Fitting a minibinder to an archaeal NUDIX hydrolase

A tyrosine on the last helix of the target offered a binder both an aromatic ring to lean on and a hydroxyl for hydrogen bonding. The target was a NUDIX hydrolase from a Nitrososphaeria archaeon, and the starting design was a helical minibinder of 64 residues.

Target sequence: MSEIKESKIIYSGRVVRLRIDYLKDRKIKIREVVEHPGAVAILPVISRDRILLINQYRYPVGKWILEVPAGTIKDGESPDECALRELEEETGYRARILKKMLTIYPSPGYSTESIHIYVASGLEKSTQKLEEDEELTIIEMGVDEAIEELMKRNEVDGKTFLALLYYKYLYQGYG

Starting binder: MSPEEREFLKVLQEKRSKMSSTDFKELLAAFLMLLDQIESGGPAGKNAKELMARFAEAIEEKYS

Backbone model:
Amino acid sequence: MSEIKESKIIYSGRVVRLRIDYLKDRKIKIREVVEHPGAVAILPVISRDRILLINQYRYPVGKWILEVPAGTIKDGESPDECALRELEEETGYRARILKKMLTIYPSPGYSTESIHIYVASGLEKSTQKLEEDEELTIIEMGVDEAIEELMKRNEVDGKTFLALLYYKYLYQGYG
Amino acid sequence: MSPEEREFLKVLQEKRSKMSSTDFKELLAAFLMLLDQIESGGPAGKNAKELMARFAEAIEEKYS
């Protein structure tokens, strides 16, 4: 419908790029786009009903958020490669089995970000390698316990909640 | 309302009496999260419709 007449990069950072598109459709229209390379999230499974979550400080919202391990895909990296790397770096576990569960778009109204969500099992101890700006702790929980905790809160990480529901109803419920 | 939204709600209604209140609340939350994605349209909307269909199928099977 609308024709892009001009695109300008306003900011290009380590993770996001802000682009402004000027569209012509009877009038000049502006679209603000946050470009993002994409992300992964990983639900680490210790046993059928025991999983690992992290409590991570999220600077943009200024709070500790209970969530699945997650990270941004690097140049030249596949989502699968990123998932294994982020899991090991954040939790200190390697996974022998990695299975894609779902993809979500956390904010498609202005961001290109997609999040590829995996289940990881067959966990083996390795070495945690946190980035300098990462603050997190690892928490083992039951699946139902985790969902209940998130539902009690009024501030919930969306990807984590949906991943747990998918795991409970679609992944494990099909014995 | 899309066919996927309609089917999800239909299955929730049909299986309500076999669900715990906890299960019902959780699945309704999943519906609402996916509905928000559907309203975005494009690839996000298409993806969310597919997930909604998968959840509806799971509900039908789990509470048959």

That tyrosine was Y169. The site ran from it across a largely hydrophobic helical face, including F161, L162, L165, Y166 and L170, to a strand at M101 to I104 and a loop carrying Y105 and P108. The binder met this surface with its second and third helices. Residues numbered above 100 belong to the target, and lower numbers to the binder.

A script chose the mutations, and each round was built on and compared with the current lead, initially the starting design. All structures and effects on binding described here were computed, and however believable, none was measured.

Round 1 combined E26Q, L27F and P43M, and predicted binding was sharply reduced. On the binder's second helix, E26 had formed a salt bridge with the target's K168 and a hydrogen bond to Y169, while L27 rested against Y169. Glutamine gives up the charge and phenylalanine adds bulk. P43 had only grazed Y105. The variant could not be placed reliably, leaving the cause open.

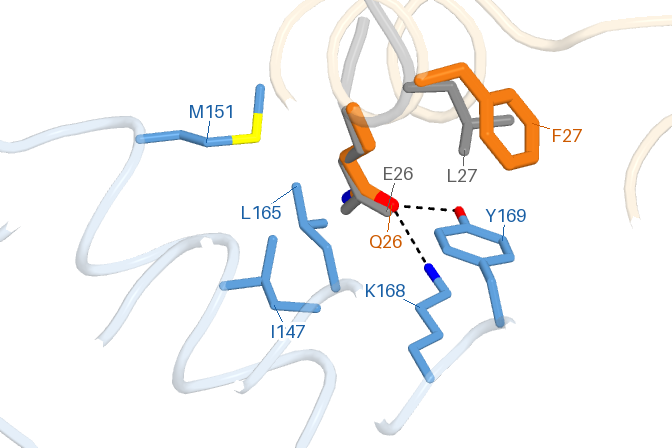
E26Q and L27F near the target's L165, K168 and Y169, with old side chains gray, new ones orange and target residues blue. Throughout, dashed lines are the polar contacts of just the one model drawn; the text follows the consensus of the predictions, so the two can differ.

Round 2 tried L27I, R54K and A58G, which together underperformed badly in silico. On the third helix, A58 had touched the target's L170, and R54 had brushed M101, Y166 and L170. Glycine removes a methyl group and tends to loosen helices, while isoleucine reshapes the side chain facing Y169. No dependable complex emerged to separate these possibilities.

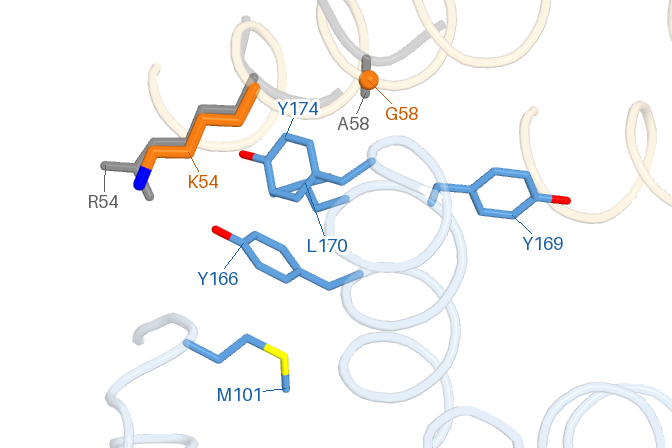
R54K and A58G beside the target's M101, Y166 and L170.

In round 3, A29V, A30R and L51Y were computed to be highly unfavorable. The binder's A29 had sat against F161, A30 near L165, and L51 against L102 and Y166. All three replacements were larger, and arginine brought charge toward a hydrophobic patch. Crowding was plausible, although the binding position was too uncertain to confirm it.

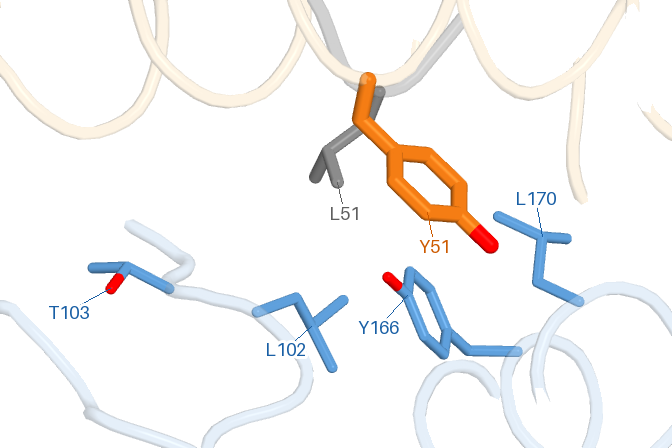
L51Y laid onto the earlier design's pose, with the target's L102, T103 and Y166.

A44G and F55I, paired in round 4, were predicted to diminish binding greatly. The binder's A44 had nestled against Y105 and P108, and F55 against L165 and L170. Both mutations took away nonpolar surface, which may explain why the variant found no convincing position on the target.

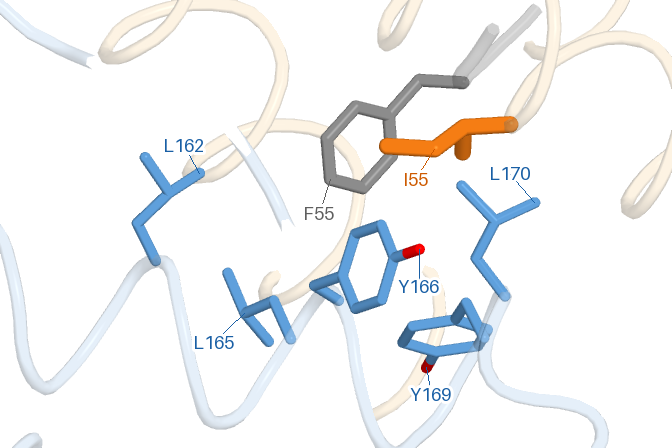
F55I among the target's L165, Y166, Y169 and L170.

Round 5 tested A58F alone, and it was predicted to be strongly deleterious. Alanine had fitted against the target's L170, whereas the phenylalanine variant gave no trustworthy complex. A hydrophobic neighbor does not guarantee room for a ring, and this spot probably had too little.

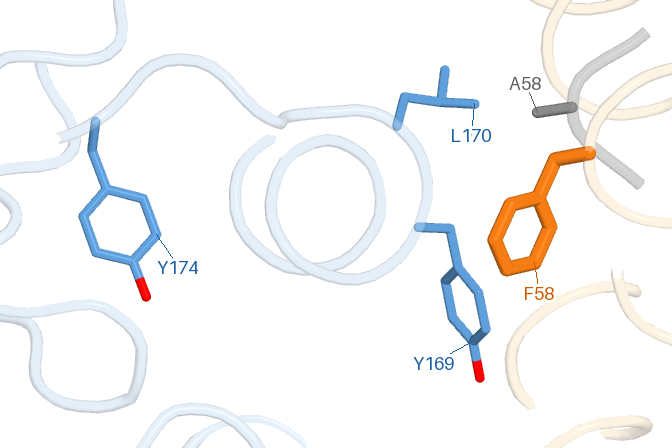
A58F next to the target's Y169, L170 and Y174.

With E26K in round 6, predicted binding was severely reduced. Besides its polar bonds, the glutamate had lain against the target's I147, L165 and Y169, with D144 close by. Lysine might seem a better neighbor for that aspartate, but it would face a like charge in K168. No reliable placement was found, suggesting that the pairing with K168 mattered more than repulsion from D144.

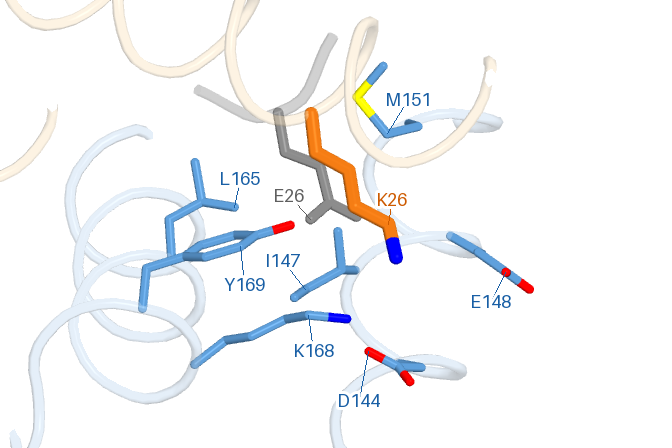
E26K with the target's D144, I147, K168 and Y169.

Round 7 introduced A44K, which underperformed by a wide margin in silico. The alanine had sat close to the target's Y105 and P108, where a long, charged side chain would probably struggle for space and water. The new contacts could not be modelled with confidence.

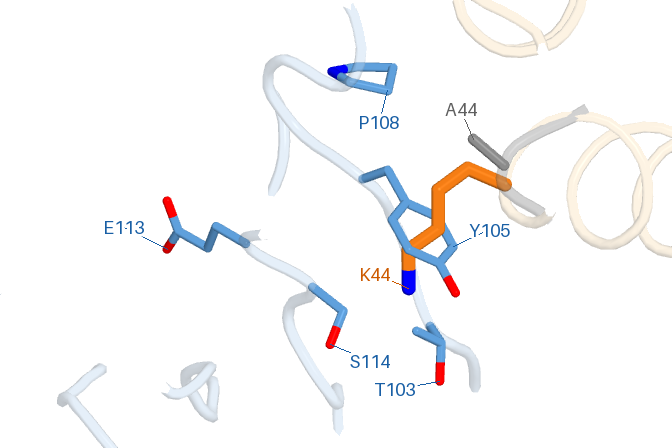
A44K laid onto the earlier design's pose, near the target's T103, Y105 and P108.

Round 8 put A44V at the same position and was computed to be unfavorable. Valine kept contact with the target's Y105 but lost P108. Elsewhere, the binder's Q37 reached I104 and L51 reached L170, but N47 lost its hydrogen bond to the T103 backbone, F55 left L165, and D23 no longer lay against Y169. Even modest extra bulk here seemed to shift the whole binder.

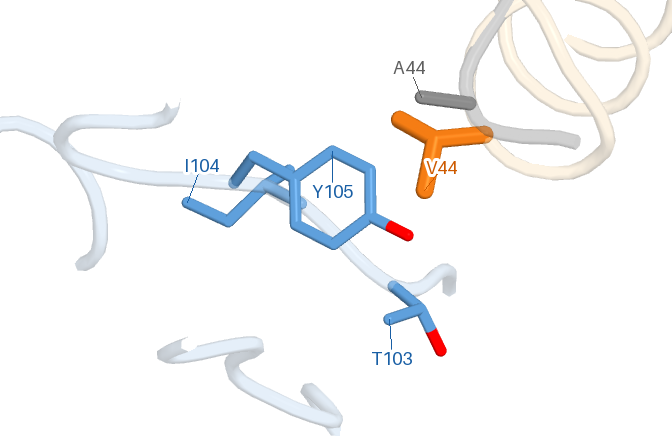
A44V with the old binder laid onto the new pose, beside the target's T103, I104 and Y105.

E26W, in round 9, was predicted to diminish binding drastically. Tryptophan could in principle cover the target's I147 and L165, but it cannot form a salt bridge with K168, and the complex became uncertain. As with lysine, losing the carboxylate was a likely cause, perhaps compounded by size.

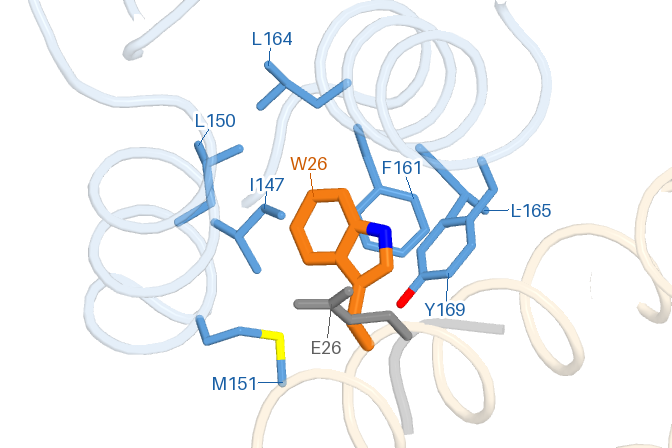
E26W surrounded by the target's I147, M151, L165 and Y169.

Round 10 brought together E26D, A44G and L51F, a set predicted to be highly deleterious. Aspartate kept the charge but shortened the reach toward the target's K168 and Y169. Glycine removed the methyl facing Y105 and P108, and phenylalanine added bulk by L102 and Y166. Without a credible complex, none could be singled out, and the starting design remained the current lead.

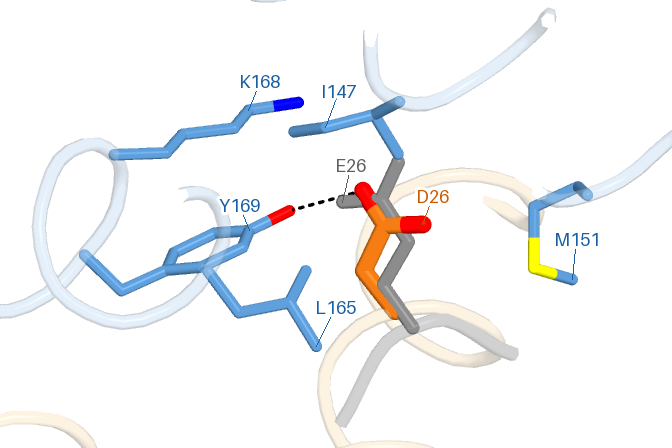
E26D facing the target's L165, K168 and Y169.

Round 11 paired M33L with S40A, both on the second helix, and predicted binding was improved. Leucine kept methionine's contacts with the target's F161 and L162 but no longer reached G158, while alanine touched P108 as serine had. The binder's A30 now met L165, L34 met L162, and Q37 met I104. In exchange, D23 stopped resting on Y169, A44 left P108, and N47 lost its bond to T103. Two helix-friendly, nonpolar side chains may have seated this helix more snugly, though their shares were not separated. Both were carried forward.

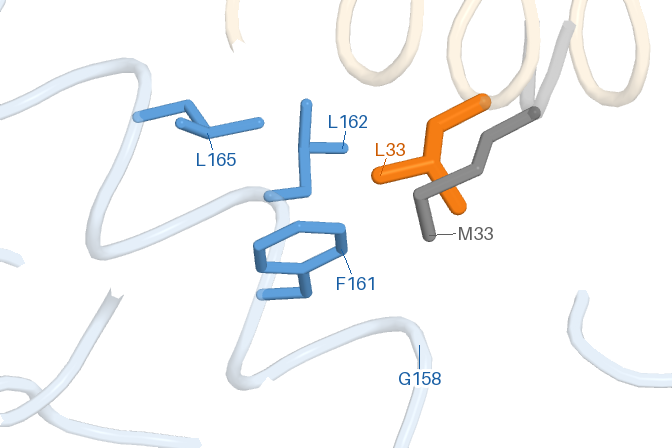
M33L against the target's G158, F161, L162 and L165.

In round 12, N47D, L51I and K62R outperformed the current lead in silico. Where N47 had only skimmed the target's T103, aspartate formed a hydrogen bond to its backbone. A strand edge exposes NH groups, which suit a carboxylate. I51 held on to L102 and Y166 but released L170, and the binder's F55 gained contact with Y166. R62 lay against Y169 as lysine had, despite the nearby positive charge of K168. The restored backbone bond was a plausible contributor, but the three were tested, and kept, as a set.

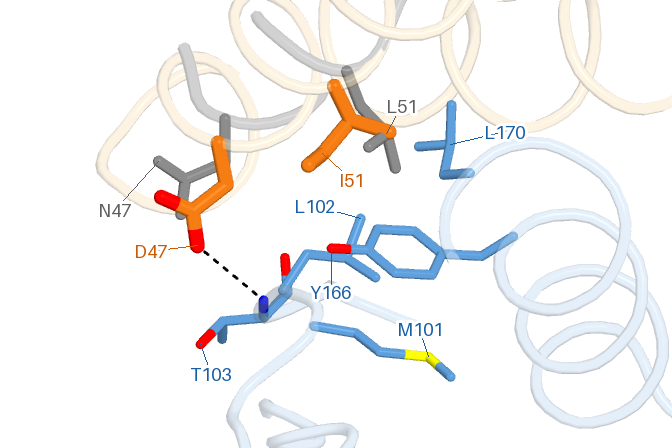
L51I and N47D alongside the target's L102, T103 and Y166.

Round 13 tried Q37W with A44V, and the pair was computed to be very unfavorable. The binder's Q37 had lain on I104 and hydrogen bonded to the Y105 backbone, with A44 touching the same target residues. Enlarging both probably overfilled this corner, and the variant could not be positioned reliably. Valine had already underperformed alone in an earlier design, so tryptophan's share was unclear.

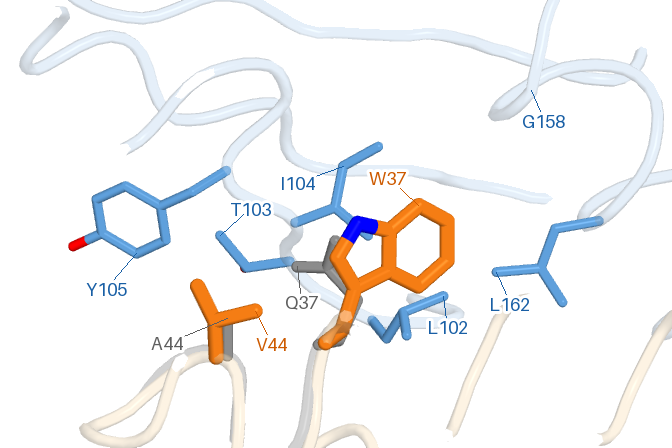
Q37W and A44V by the target's I104 and Y105.

A29R and E61D, in round 14, were predicted to be neutral. Arginine retained alanine's contact with the target's F161 and added L165, presumably through its nonpolar stem. Aspartate lost the faint touch that E61 had made with Y174. Either both changes mattered little or they offset each other, and neither was kept.

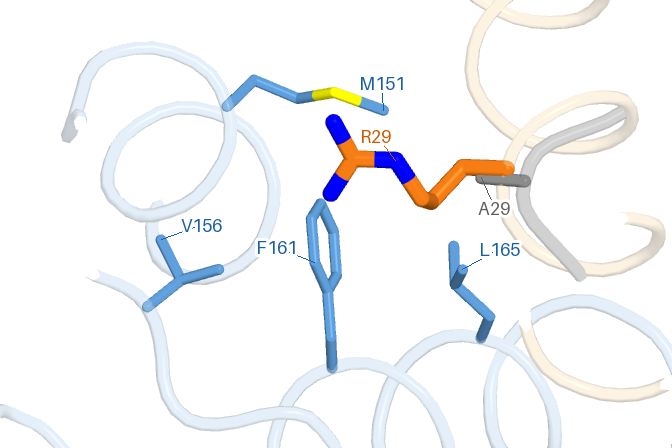
A29R near the target's F161 and L165.

Round 15 combined V11A, Q37N and E57K, and predicted binding was reduced. Neither position 11, on the first helix, nor position 57 engaged the target steadily before or after. N37 preserved the contact with I104 and the bond to the Y105 backbone, but the binder's F55 lost Y166. A shorter side chain may have tugged the binder out of position, though the other mutations could have affected its fold.

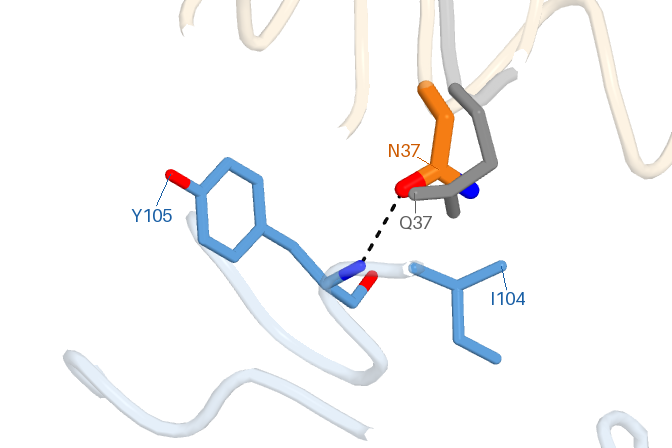
Q37N beside the target's I104 and Y105.

Round 16 made the single mutation P43Q, which was predicted to boost binding. Proline, near the start of the third helix, had scarcely met the target's Y105. With glutamine there, the binder's backbone formed a hydrogen bond to that tyrosine. Proline lacks a backbone NH and restricts the chain, so its removal may have mattered more than the glutamine side chain. Methionine had been tried here only alongside other mutations and offered no clean comparison. P43Q joined the current lead.

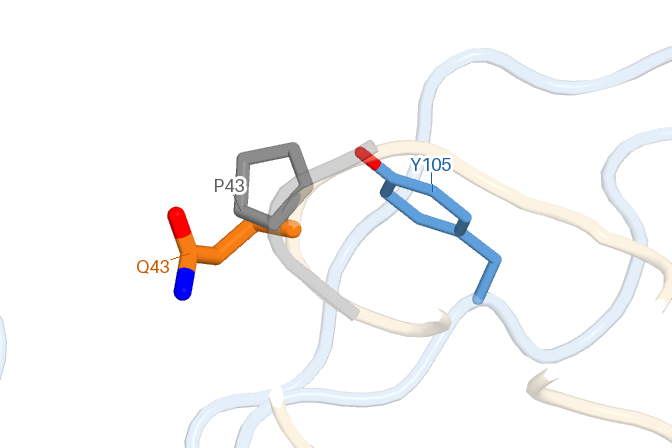
P43Q next to the target's Y105.

In round 17, Q37N and R54K underperformed heavily in silico. N37 again kept glutamine's contacts with the target's I104 and Y105. In the current lead, R54 hydrogen bonded to Y166 and lay against L170, but lysine kept only the L170 contact. The binder's F55 also lost Y166. Arginine's longer reach and broad guanidinium group may have helped hold that tyrosine, although round 15 had lost the F55 contact with R54 intact.

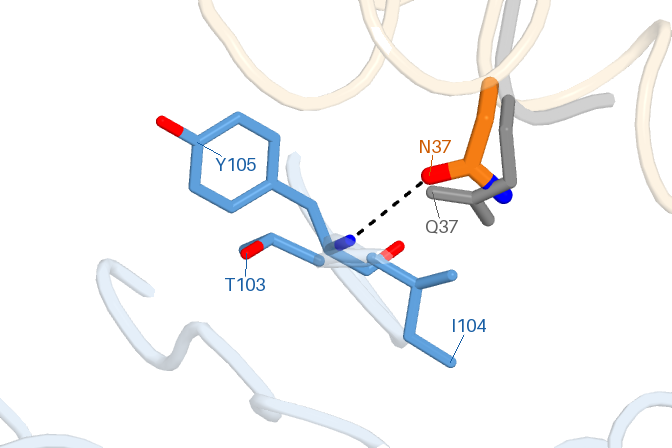
Q37N with the target's T103, I104 and Y105.

Round 18 tested D36P together with Q37N and R54K, and the trio was predicted to be deleterious. Position 36 had no lasting target contact as either residue. N37 kept its backbone bond but rested on Y105 instead of I104, and K54 again lacked the bond to Y166. The binder's A44 left I104, and D47 lost both L102 and its bond to T103. Proline usually distorts a helix, yet the setback was smaller than in round 17, which the contacts did not explain.

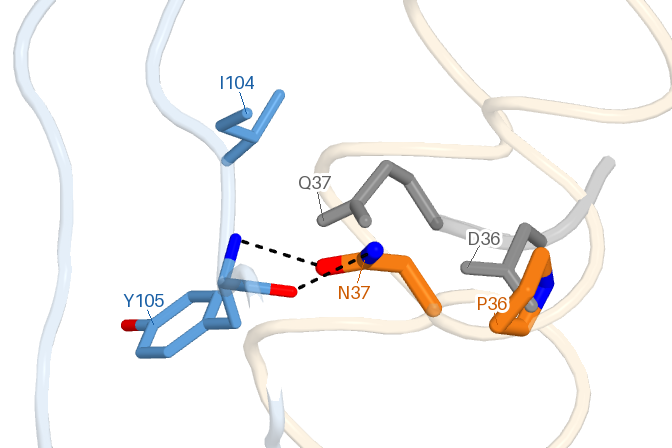
Q37N and D36P near the target's I104 and Y105.

Round 19 paired Q37D with R54Q, and predicted binding was greatly reduced. Aspartate still touched the target's I104 and bonded to the Y105 backbone. Q54 stayed on L170 without bonding to Y166, and the binder's F55 lost Y166 as well. This echoed round 17, but because position 37 changed too, the loss could not be pinned on position 54.

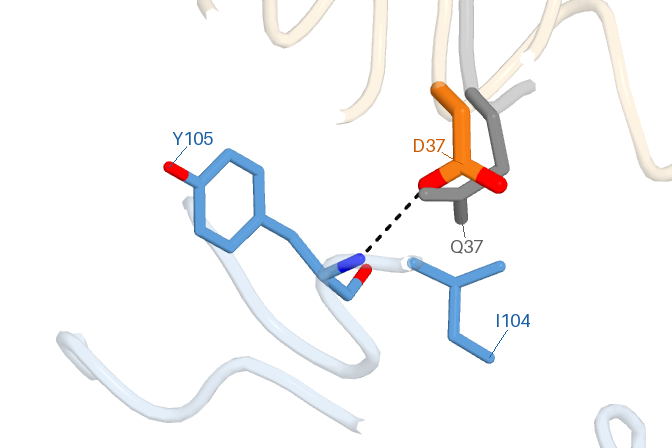
Q37D beside the target's I104 and Y105.

The best design overall came from round 16 and carried M33L, S40A, P43Q, N47D, L51I and K62R. It far outperformed the starting design in silico, and its interface was modelled with confidence.

Final binder: MSPEEREFLKVLQEKRSKMSSTDFKELLAAFLLLLDQIEAGGQAGKDAKEIMARFAEAIEERYS

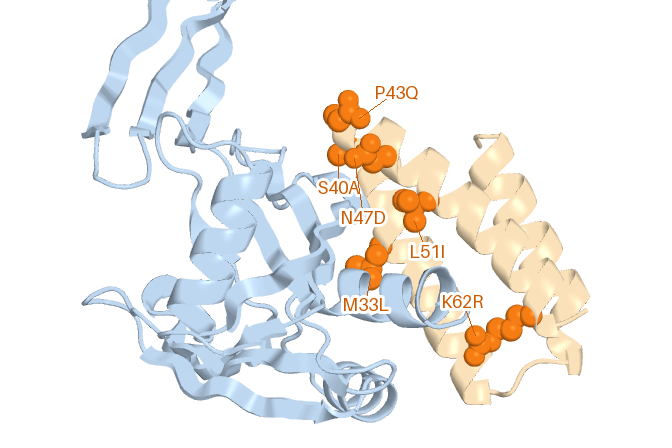
The whole final complex, with the target pale blue, the binder pale orange and the side chains that differ from the start as orange spheres.

For this target, the predictions favored polar anchors on either side of a compact hydrophobic middle. On one side, the binder wanted glutamate at 26 to pair with the target's K168 and bond to Y169, supported around that tyrosine by D23, L27 and R62. In the middle, A30, L33, L34, I51 and F55 supplied nonpolar side chains for the target's L102, F161, L162, L165, Y166 and L170. Arginine at 54 added a hydrogen bond to Y166.

On the other side, the favored design bonded to the target's backbone, at Y105 through Q37 and at T103 through D47. It placed alanine at 40 against P108, and had glutamine in place of proline at 43, where its own backbone could bond to Y105. Apart from that last change, the gains came from mutations made in groups.

The predictions argued most directly against lysine or tryptophan at 26, larger side chains at 44, and phenylalanine at 58. Every variant that changed Q37 or R54 also underperformed, though none did so through a single mutation. The models favored keeping both, and preserving close packing and hydrogen bonds over adding bulk.